# Designing a minibinder against glucose-6-phosphate isomerase

The target is glucose-6-phosphate isomerase from Erysipelotrichaceae, possibly a single domain of it.

Target sequence: MKQAEHKIPVTKAQLHQHWQQRMEGDNLTNKIVRIKDADYFDTTDPNLDPEQIIYEVTLKESSPETGHLHWGHIILNPGKINDEYFMTRGHYHVNDHTEEYILCMGGYGFLMYLDKDGNCWCEEMEEGSLHHIPAGVGRRIINLDDQPLHLSFCVPADSGTQEFDFEGGVFPCRIFDDNGEPAIRVDLPPVNDGEDESAAEIEALLKM

Starting binder sequence: MRRRRRRDRSYIVEIRRRRIGGRRMYIVTIRRVRSGDSPSFPSSSDDEIERVLDEEEAREFLRRLVLLYLRFVRRRR

Predicted structure:
């Protein structure tokens, strides 16, 4: 029968993302950030293990053409440095018209946002939470749990990445453990007492 | 210069969410840390200010704090 010779081609998926596992497939790129790589933390404590992994990112990349997509998976490990929860360095998109979706597939944490107007806010990440990241908004992820935080994301291939603490700016808000509860902390840069215009601005903000 | 020179200060600001009277409130603690001073344990209350804010007030405070931080960092090269 000629009809039987034209079977519908059926193959397995090229990529697999099982719950709370590494993404599997061919031609993936991997980035691992260890304590020794994390210049956005204070890592001067000699008891820290410099090889300890803070987080890893696995990407399936496309060429950076309009309409193309990247898929990625982040595993952000549990842990603390000087009571500060493990977190990603954070970034925003070079192409400030591009958006993103992130799905939390396990663990618990915060997705912290920073826009150019100084608004900083968090969304709770928990298994099944789905997050829309608007265009032009910086993002940082913090693991508040004792289990790995597993996140899958989809982003335009032409979005680009500008990491914080390079020419892309800084991310002032950090999350510390305060007796089992997360606290937002901002460490202002040192200023000279009484003579610096910045000191006057800080005092004005602190006034009752 | 009778003291070691003009004093540098570091400011540490923390925002903690707490339930007070059944309402969600935000406790803002501002701590001044002078360069070269030994830490006091527990810290002197003269170097610590505490504010209790509702959600709208805390959001606006944080926004102003973030903008101040970014402006200060931008003044550095």
């Amino acid at each position: 029968m000629k009809q039987a010779e034209h079977k519908i081609p059926v193959t397995k998926a090229q990529l697999h993302q099982h719950w709370q596992q590494r993404m599997e497939g061919d031609n993936l790129t991997n980035k691992i950030v260890r304590i020794k790589d994390a210049d956005y933390f204070d890592t001067t404590d000699p008891n820290l293990d410099p090889e300890q992994i803070i987080y890893e990112v696995t990407l399936k990349e496309s060429s950076p053409e309009t309409g193309h997509l990247h898929w990625g998976h982040i595993i952000l490990n549990p842990g603390k440095i000087n009571d500060e929860y493990f977190m990603t360095r954070g970034h925003y998109h070079v192409n400030d018209h591009t958006e993103e979706y992130i799905l939390c597939m396990g663990g618990y944490g915060f997705l912290m946002y920073l826009d150019k107007d100084g608004n900083c806010w968090c969304e709770e990440m928990e298994e099944g939470s789905l997050h829309h990241i608007p265009a032009g908004v910086g993002r940082r992820i913090i693991n508040l749990d004792d289990q790995p935080l597993h996140l899958s994301f989809c982003v335009p291939a032409d979005s680009g990445t500008q990491e914080f603490d390079f020419e892309g700016g800084v991310f002032p808000c950090r999350i510390f453990d305060d007796n089992g509860e997360p606290a937002i902390r901002v460490d202002l840069p040192p200023v000279n007492d009484g003579e610096d215009e910045s000191a006057a601005e800080i005092e004005a903000l602190l006034k009752m | 210069m009778r003291r070691r020179r003009r004093r540098d200060r570091s400011y540490i600001v923390e925002i903690r969410r707490r339930r007070i009277g059944g309402r969600r409130m935000y406790i803002v603690t501002i701590r001044r840390v002078r360069s070269g001073d030994s830490p006091s344990f527990p810290s002197s209350s003269d170097d610590e200010i505490e504010r209790v804010l509702d959600e709208e007030e805390a959001r606006e405070f944080l926004r102003r704090l973030v903008l101040l931080y970014l402006r200060f960092v931008r003044r550095r090269r």

All structures and effects here are computational: each outcome comes from a prediction, not from an assay.

## E57Q

E57Q in the binder is expected to leave affinity for the target intact. Position 57 lies in the binder's helix, and neither glutamate nor glutamine makes a lasting contact with the target. The change removes a negative charge while keeping nearly the same shape, and that charge appears to matter little here. The starting sequence remains the best design so far.

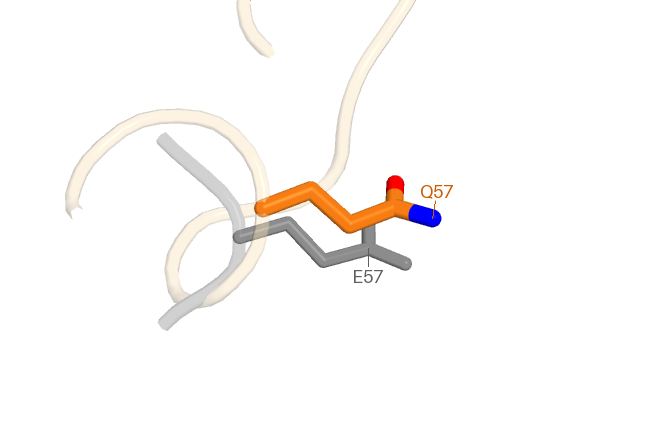
E57Q has no target residue near enough to draw; in the close-ups, the old side chain is gray, the new one orange and target residues blue. Throughout, dashed lines are the polar contacts of just the one model drawn; the text follows the consensus of the predictions, so the two can differ.

## Y11L

If Y11L is introduced into the binder, binding is predicted to weaken. Y11 sits in the binder's first strand, where its backbone hydrogen-bonds to that of target L188. Its side chain lies against the target's L188, V191, I202 and L206 and forms a hydrogen bond with E203.

Leucine keeps the backbone bond and the packing with target L188 and I202, but loses the rest. One possible reading is that a branched aliphatic group suits this space less well than a flat ring. The change is not kept.

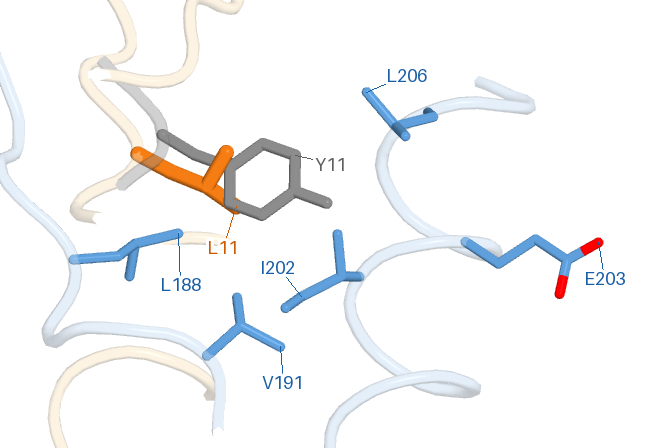
Y11L is shown with target L188, V191, I202, E203 and L206.

## L65K

Predicted affinity after L65K stands far below that of the best design so far. L65, in the binder's helix, nestles among target V186, L188 and L205, a hydrophobic patch formed by a strand and a helix.

With lysine, no reliable bound arrangement emerges, so there are no new contacts to interpret. The likely problem is the cost of stripping water from a charged group and placing it among nonpolar side chains. Leucine stays.

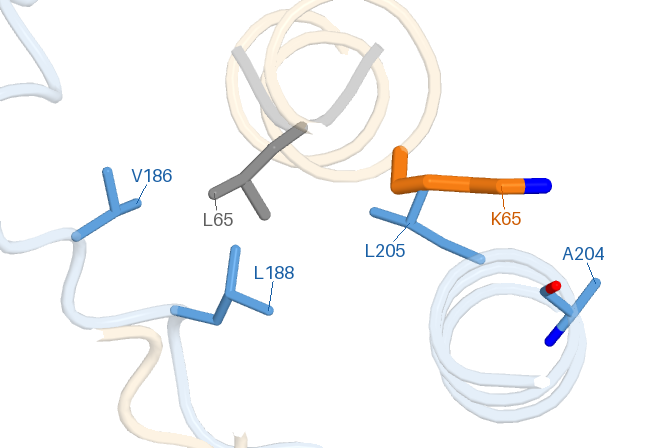
L65K is shown with the variant laid onto the earlier design's pose, beside target V186, L188, A204 and L205.

## F72H

For F72H, the predicted effect on binding is neutral. F72, toward the end of the binder's helix, rests on target P189, V191 and S198. Histidine keeps these contacts and adds hydrogen bonds to target S198 and to the backbone of P189 and P190. Elsewhere, the binder gains contacts with target L206 and M208, while its R18 and R75 lose their salt bridges.

New hydrogen bonds need not bring a net gain, since they often replace bonds to water. That may be the case here, and the change is not carried forward.

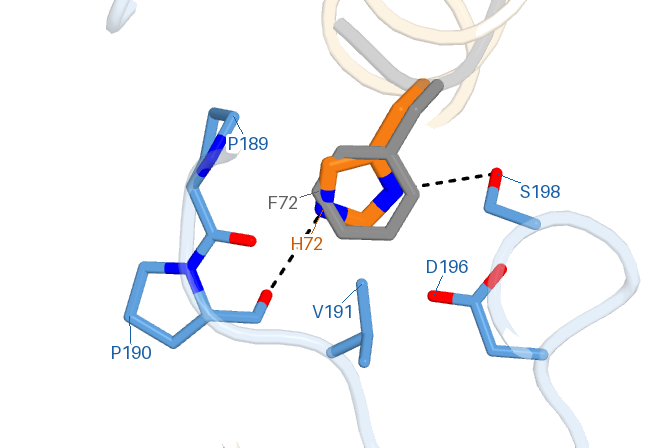
F72H is shown with target P189, P190, V191, D196 and S198.

## Y69G

Y69G is predicted to be strongly detrimental to binding, relative to the best design so far. From the binder's helix, Y69 spreads across target V170, P172 and the stretch from V186 to P189. Glycine has no side chain to cover this surface and only grazes target L188. The binder shifts on the target, and among the changes that accompany this, its V66 loses contact with target P172.

The tyrosine therefore looks like an anchor. Glycine also tends to destabilize helices, which may add to the loss. Y69 is retained.

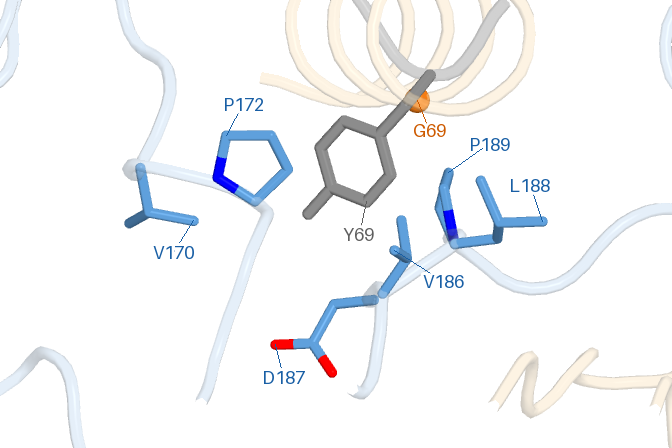
Y69G is shown with target V170, P172, V186, D187, L188 and P189.

## R75S

R75S in the binder is expected to leave affinity about where it is. R75, in the tail after the binder's helix, forms a hydrogen bond with target S198 and a salt bridge with target E201. The much shorter serine keeps neither, although binder D8 and R51 pick up contacts elsewhere.

A salt bridge from a flexible tail is probably worth little, because water competes for both charges. The starting sequence is still the best design so far.

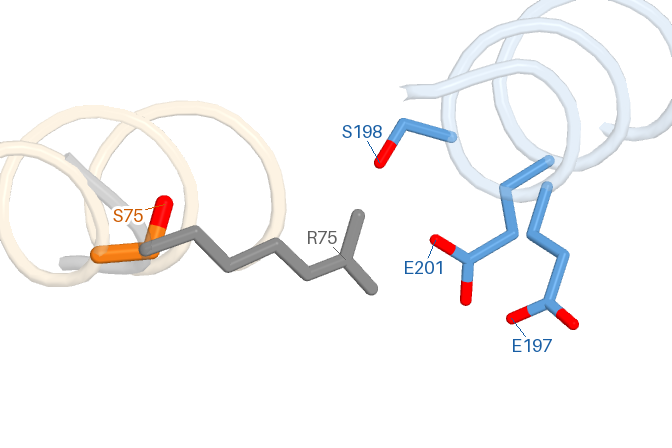
R75S is shown with target E197, S198 and E201.

## F72L

If F72L is introduced into the binder, binding is predicted to improve. Like phenylalanine, leucine lies against target P189 and V191, but it trades the contact with polar S198 for one with hydrophobic L188. Binder R51 also gains a hydrogen bond to the backbone of target M208, and binder R75 loses its salt bridge. Both shifts also occur with the neutral F72H, so they are unlikely to explain the gain alone.

Comparing the residues seen at position 72 suggests that a compact aliphatic side chain fits this nonpolar corner better than either ring. F72L is carried forward, and this variant becomes the best design so far.

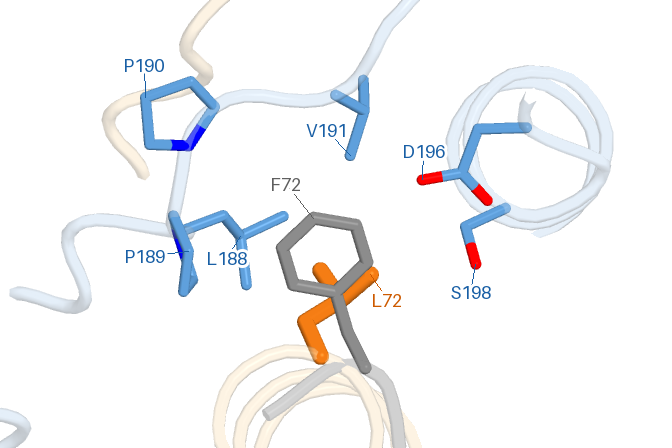
F72L is shown with target L188, P189, P190, V191, D196 and S198.

## R76A

Computed affinity after R76A is level with that of the best design so far. In the F72L background, R76 in the binder's tail leans on target P189, a contact that alanine gives up. Other contacts rearrange: binder I49 meets target L206, for example, while binder Y11 loses its hydrogen bond to target E203. As with R75, this tail arginine appears dispensable. The change is not adopted.

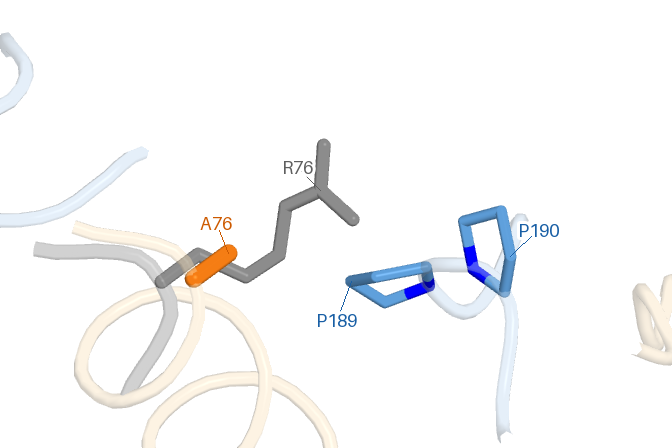
R76A is shown with target P189 and P190.

## D8H

The prediction for D8H is neutral. D8 lies in the loop before the binder's first strand and touches target P190, V191 and N192, themselves in a loop. Histidine keeps the contacts with P190 and N192 but not V191. Elsewhere, binder E14 and I49 gain packing contacts, and binder R75 regains its salt bridge.

Exchanging an acid for a ring has little net effect, which suggests that this meeting of loops is undemanding. D8 stays.

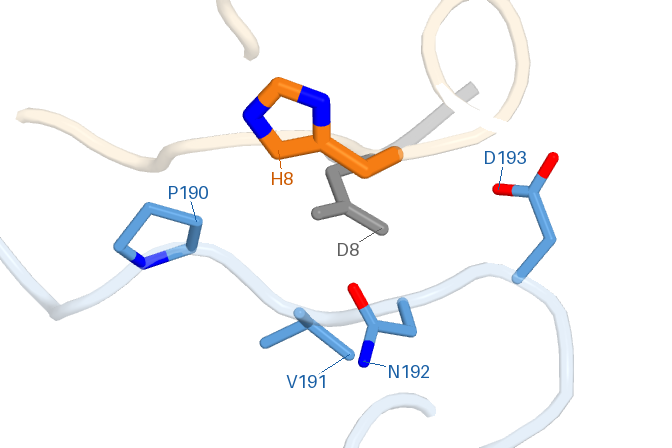
D8H is shown with target P190, V191, N192 and D193.

## D8E

D8E is likely neutral for predicted binding, relative to the best design so far. Glutamate preserves the charge and lengthens the side chain. It touches target P190 and V191 but no longer N192, and the salt bridge from binder R75 to target E201 again returns.

Taken with D8H, this suggests that position 8 tolerates modest differences in both length and charge. The change is not kept.

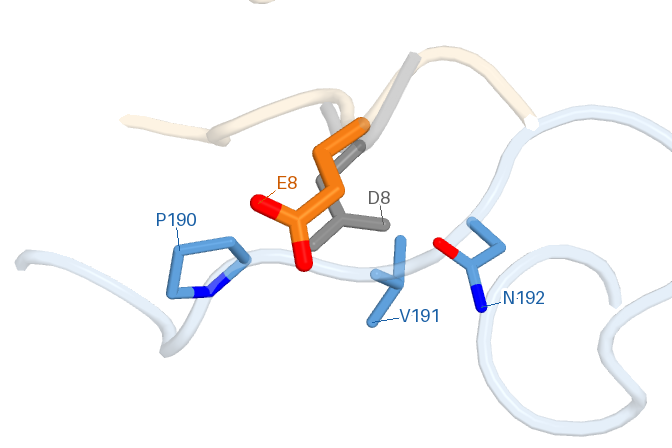
D8E is shown with target P190, V191 and N192.

## L70V

L70V in the binder is expected to preserve affinity for the target. L70, in the binder's helix, rests against target P172, whereas the shorter valine only brushes target V170. The neighboring binder residue Y69 gains contact with V170, and binder R32 loses a salt bridge as R75 gains one.

Despite sitting next to Y69, L70 seems to play a minor part, perhaps because binder V66 and Y69 already cover target P172. F72L alone remains the best design so far.

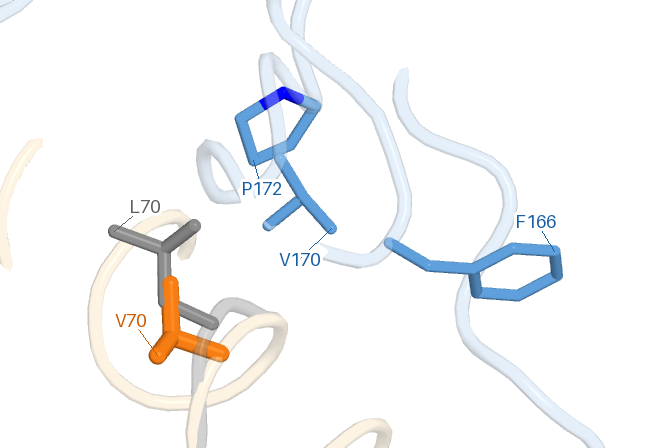
L70V is shown with target F166, V170 and P172.

## Y11H

If Y11H is introduced into the binder, binding is predicted to strengthen. Histidine keeps the backbone hydrogen bond to target L188 and the packing with L188 and I202. It gives up the tyrosine's contact with target L206 and its hydrogen bond to target E203.

These are the same contacts that leucine makes in the unfavorable Y11L, so the contacts at position 11 do not explain the result. A small, flat, polar ring may suit the site better than either a larger ring or a branched chain, although Y11L is evaluated without F72L.

There are also shifts elsewhere. Binder I49 meets target L206, binder E14 meets target F176, and binder R64 trades packing on target L205 for a salt bridge with E201. Binder R31 no longer sits close to the like-charged target R185, while binder R32 loses its salt bridge. Y11H joins F72L in the best design so far.

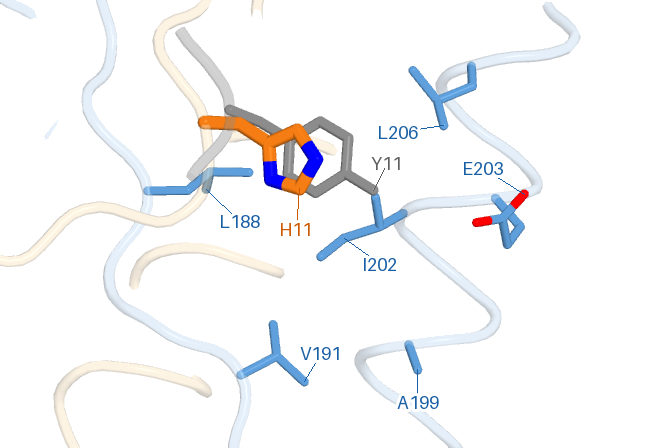
Y11H is shown with target L188, V191, A199, I202, E203 and L206.

## S10T

Predicted affinity after S10T matches that of the best design so far. S10, in the binder's first strand, forms hydrogen bonds with the backbone of target L188 and P189. Threonine keeps a hydroxyl and adds a methyl group, yet it makes only glancing contact with target L188 and P190.

Binder R32 regains its salt bridge, and binder R64 and L68 change partners. These shifts may offset the lost hydrogen bonds, or the bonds may contribute little. Serine stays.

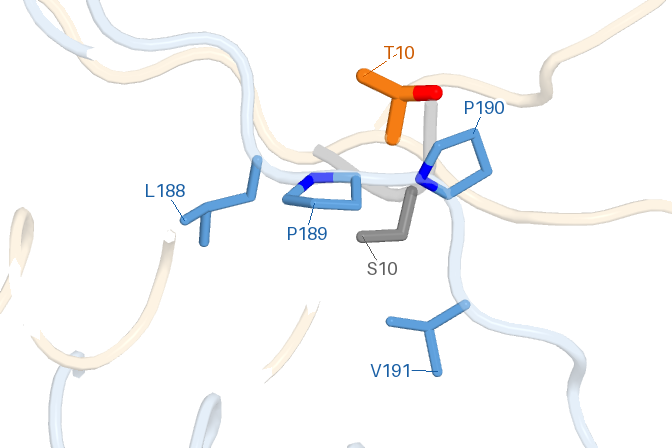
S10T is shown with target L188, P189, P190 and V191.

## L67Y

For L67Y, the computed effect on binding is neutral. L67, in the binder's helix, lies against target D117 and G118, where a loop enters a strand. Tyrosine is larger but only skims these residues. Binder R63 also loses contact with target G118 and N119, and binder L70 with target P172.

This polar stretch seems to offer no pocket for a large ring. The change is not carried forward.

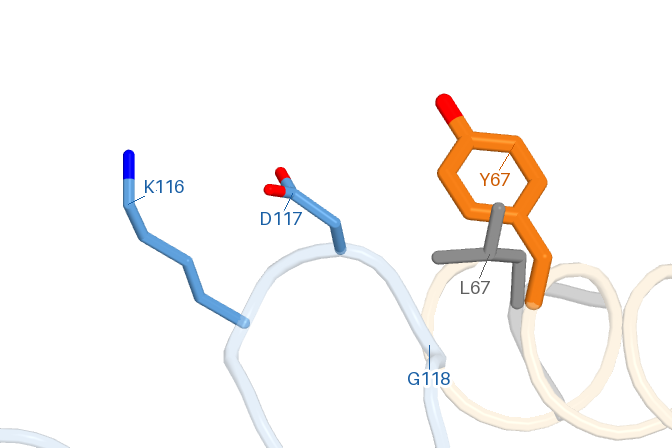
L67Y is shown with target K116, D117 and G118.

## L67V

L67V is predicted to be neutral for binding, relative to the best design so far. The smaller valine also makes only faint contact with target D117 and G118. Elsewhere, binder R51 gains contact with target M208 and binder E14 loses target F176.

Since a larger and a smaller residue both loosen the contact at position 67 with no apparent cost, it probably contributes little. Leucine is retained.

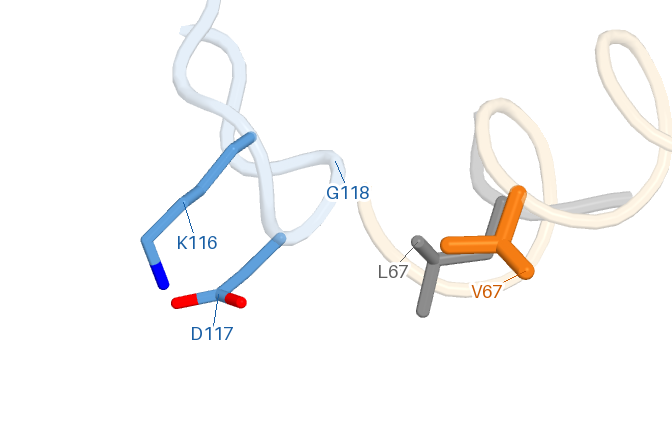
L67V is shown with target K116, D117 and G118.

## The final design

The best design overall carries F72L and Y11H. It is predicted to bind better than the starting design, and its interface is modelled with confidence.

Final binder sequence: MRRRRRRDRSHIVEIRRRRIGGRRMYIVTIRRVRSGDSPSFPSSSDDEIERVLDEEEAREFLRRLVLLYLRLVRRRR

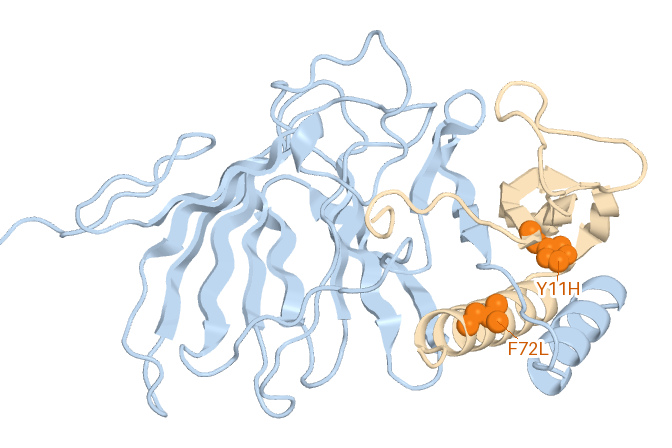
The final complex shows the target in pale blue and the binder in pale orange, with the side chains that differ from the start as orange spheres.

## What this target wants from a binder

The predictions favor a binder that lays a strand alongside the target's strand and covers the adjacent hydrophobic surface with a helix. In the final model, binder H11, V13 and I15 pair through their backbones with target L188, V186 and I184, respectively.

The clearest dependence is on binder positions 65 and 69. The predictions favor a hydrophobic side chain such as leucine at 65, facing target V186, L188 and L205, and a large one such as tyrosine at 69, spanning target P172 and V186 to P189. A charge at 65 and glycine at 69 are the changes to avoid most.

Predicted gains come from smaller side chains near target L188. Binder position 72 favors leucine over phenylalanine or histidine. Position 11 favors histidine over tyrosine, while leucine is best avoided there, so smaller size alone is not enough.

Binder positions 8, 10, 57, 67, 70, 75 and 76 tolerate the changes tried without a predicted benefit. Overall, the predictions favor a well-fitted hydrophobic center over additional hydrogen bonds or salt bridges around its edge.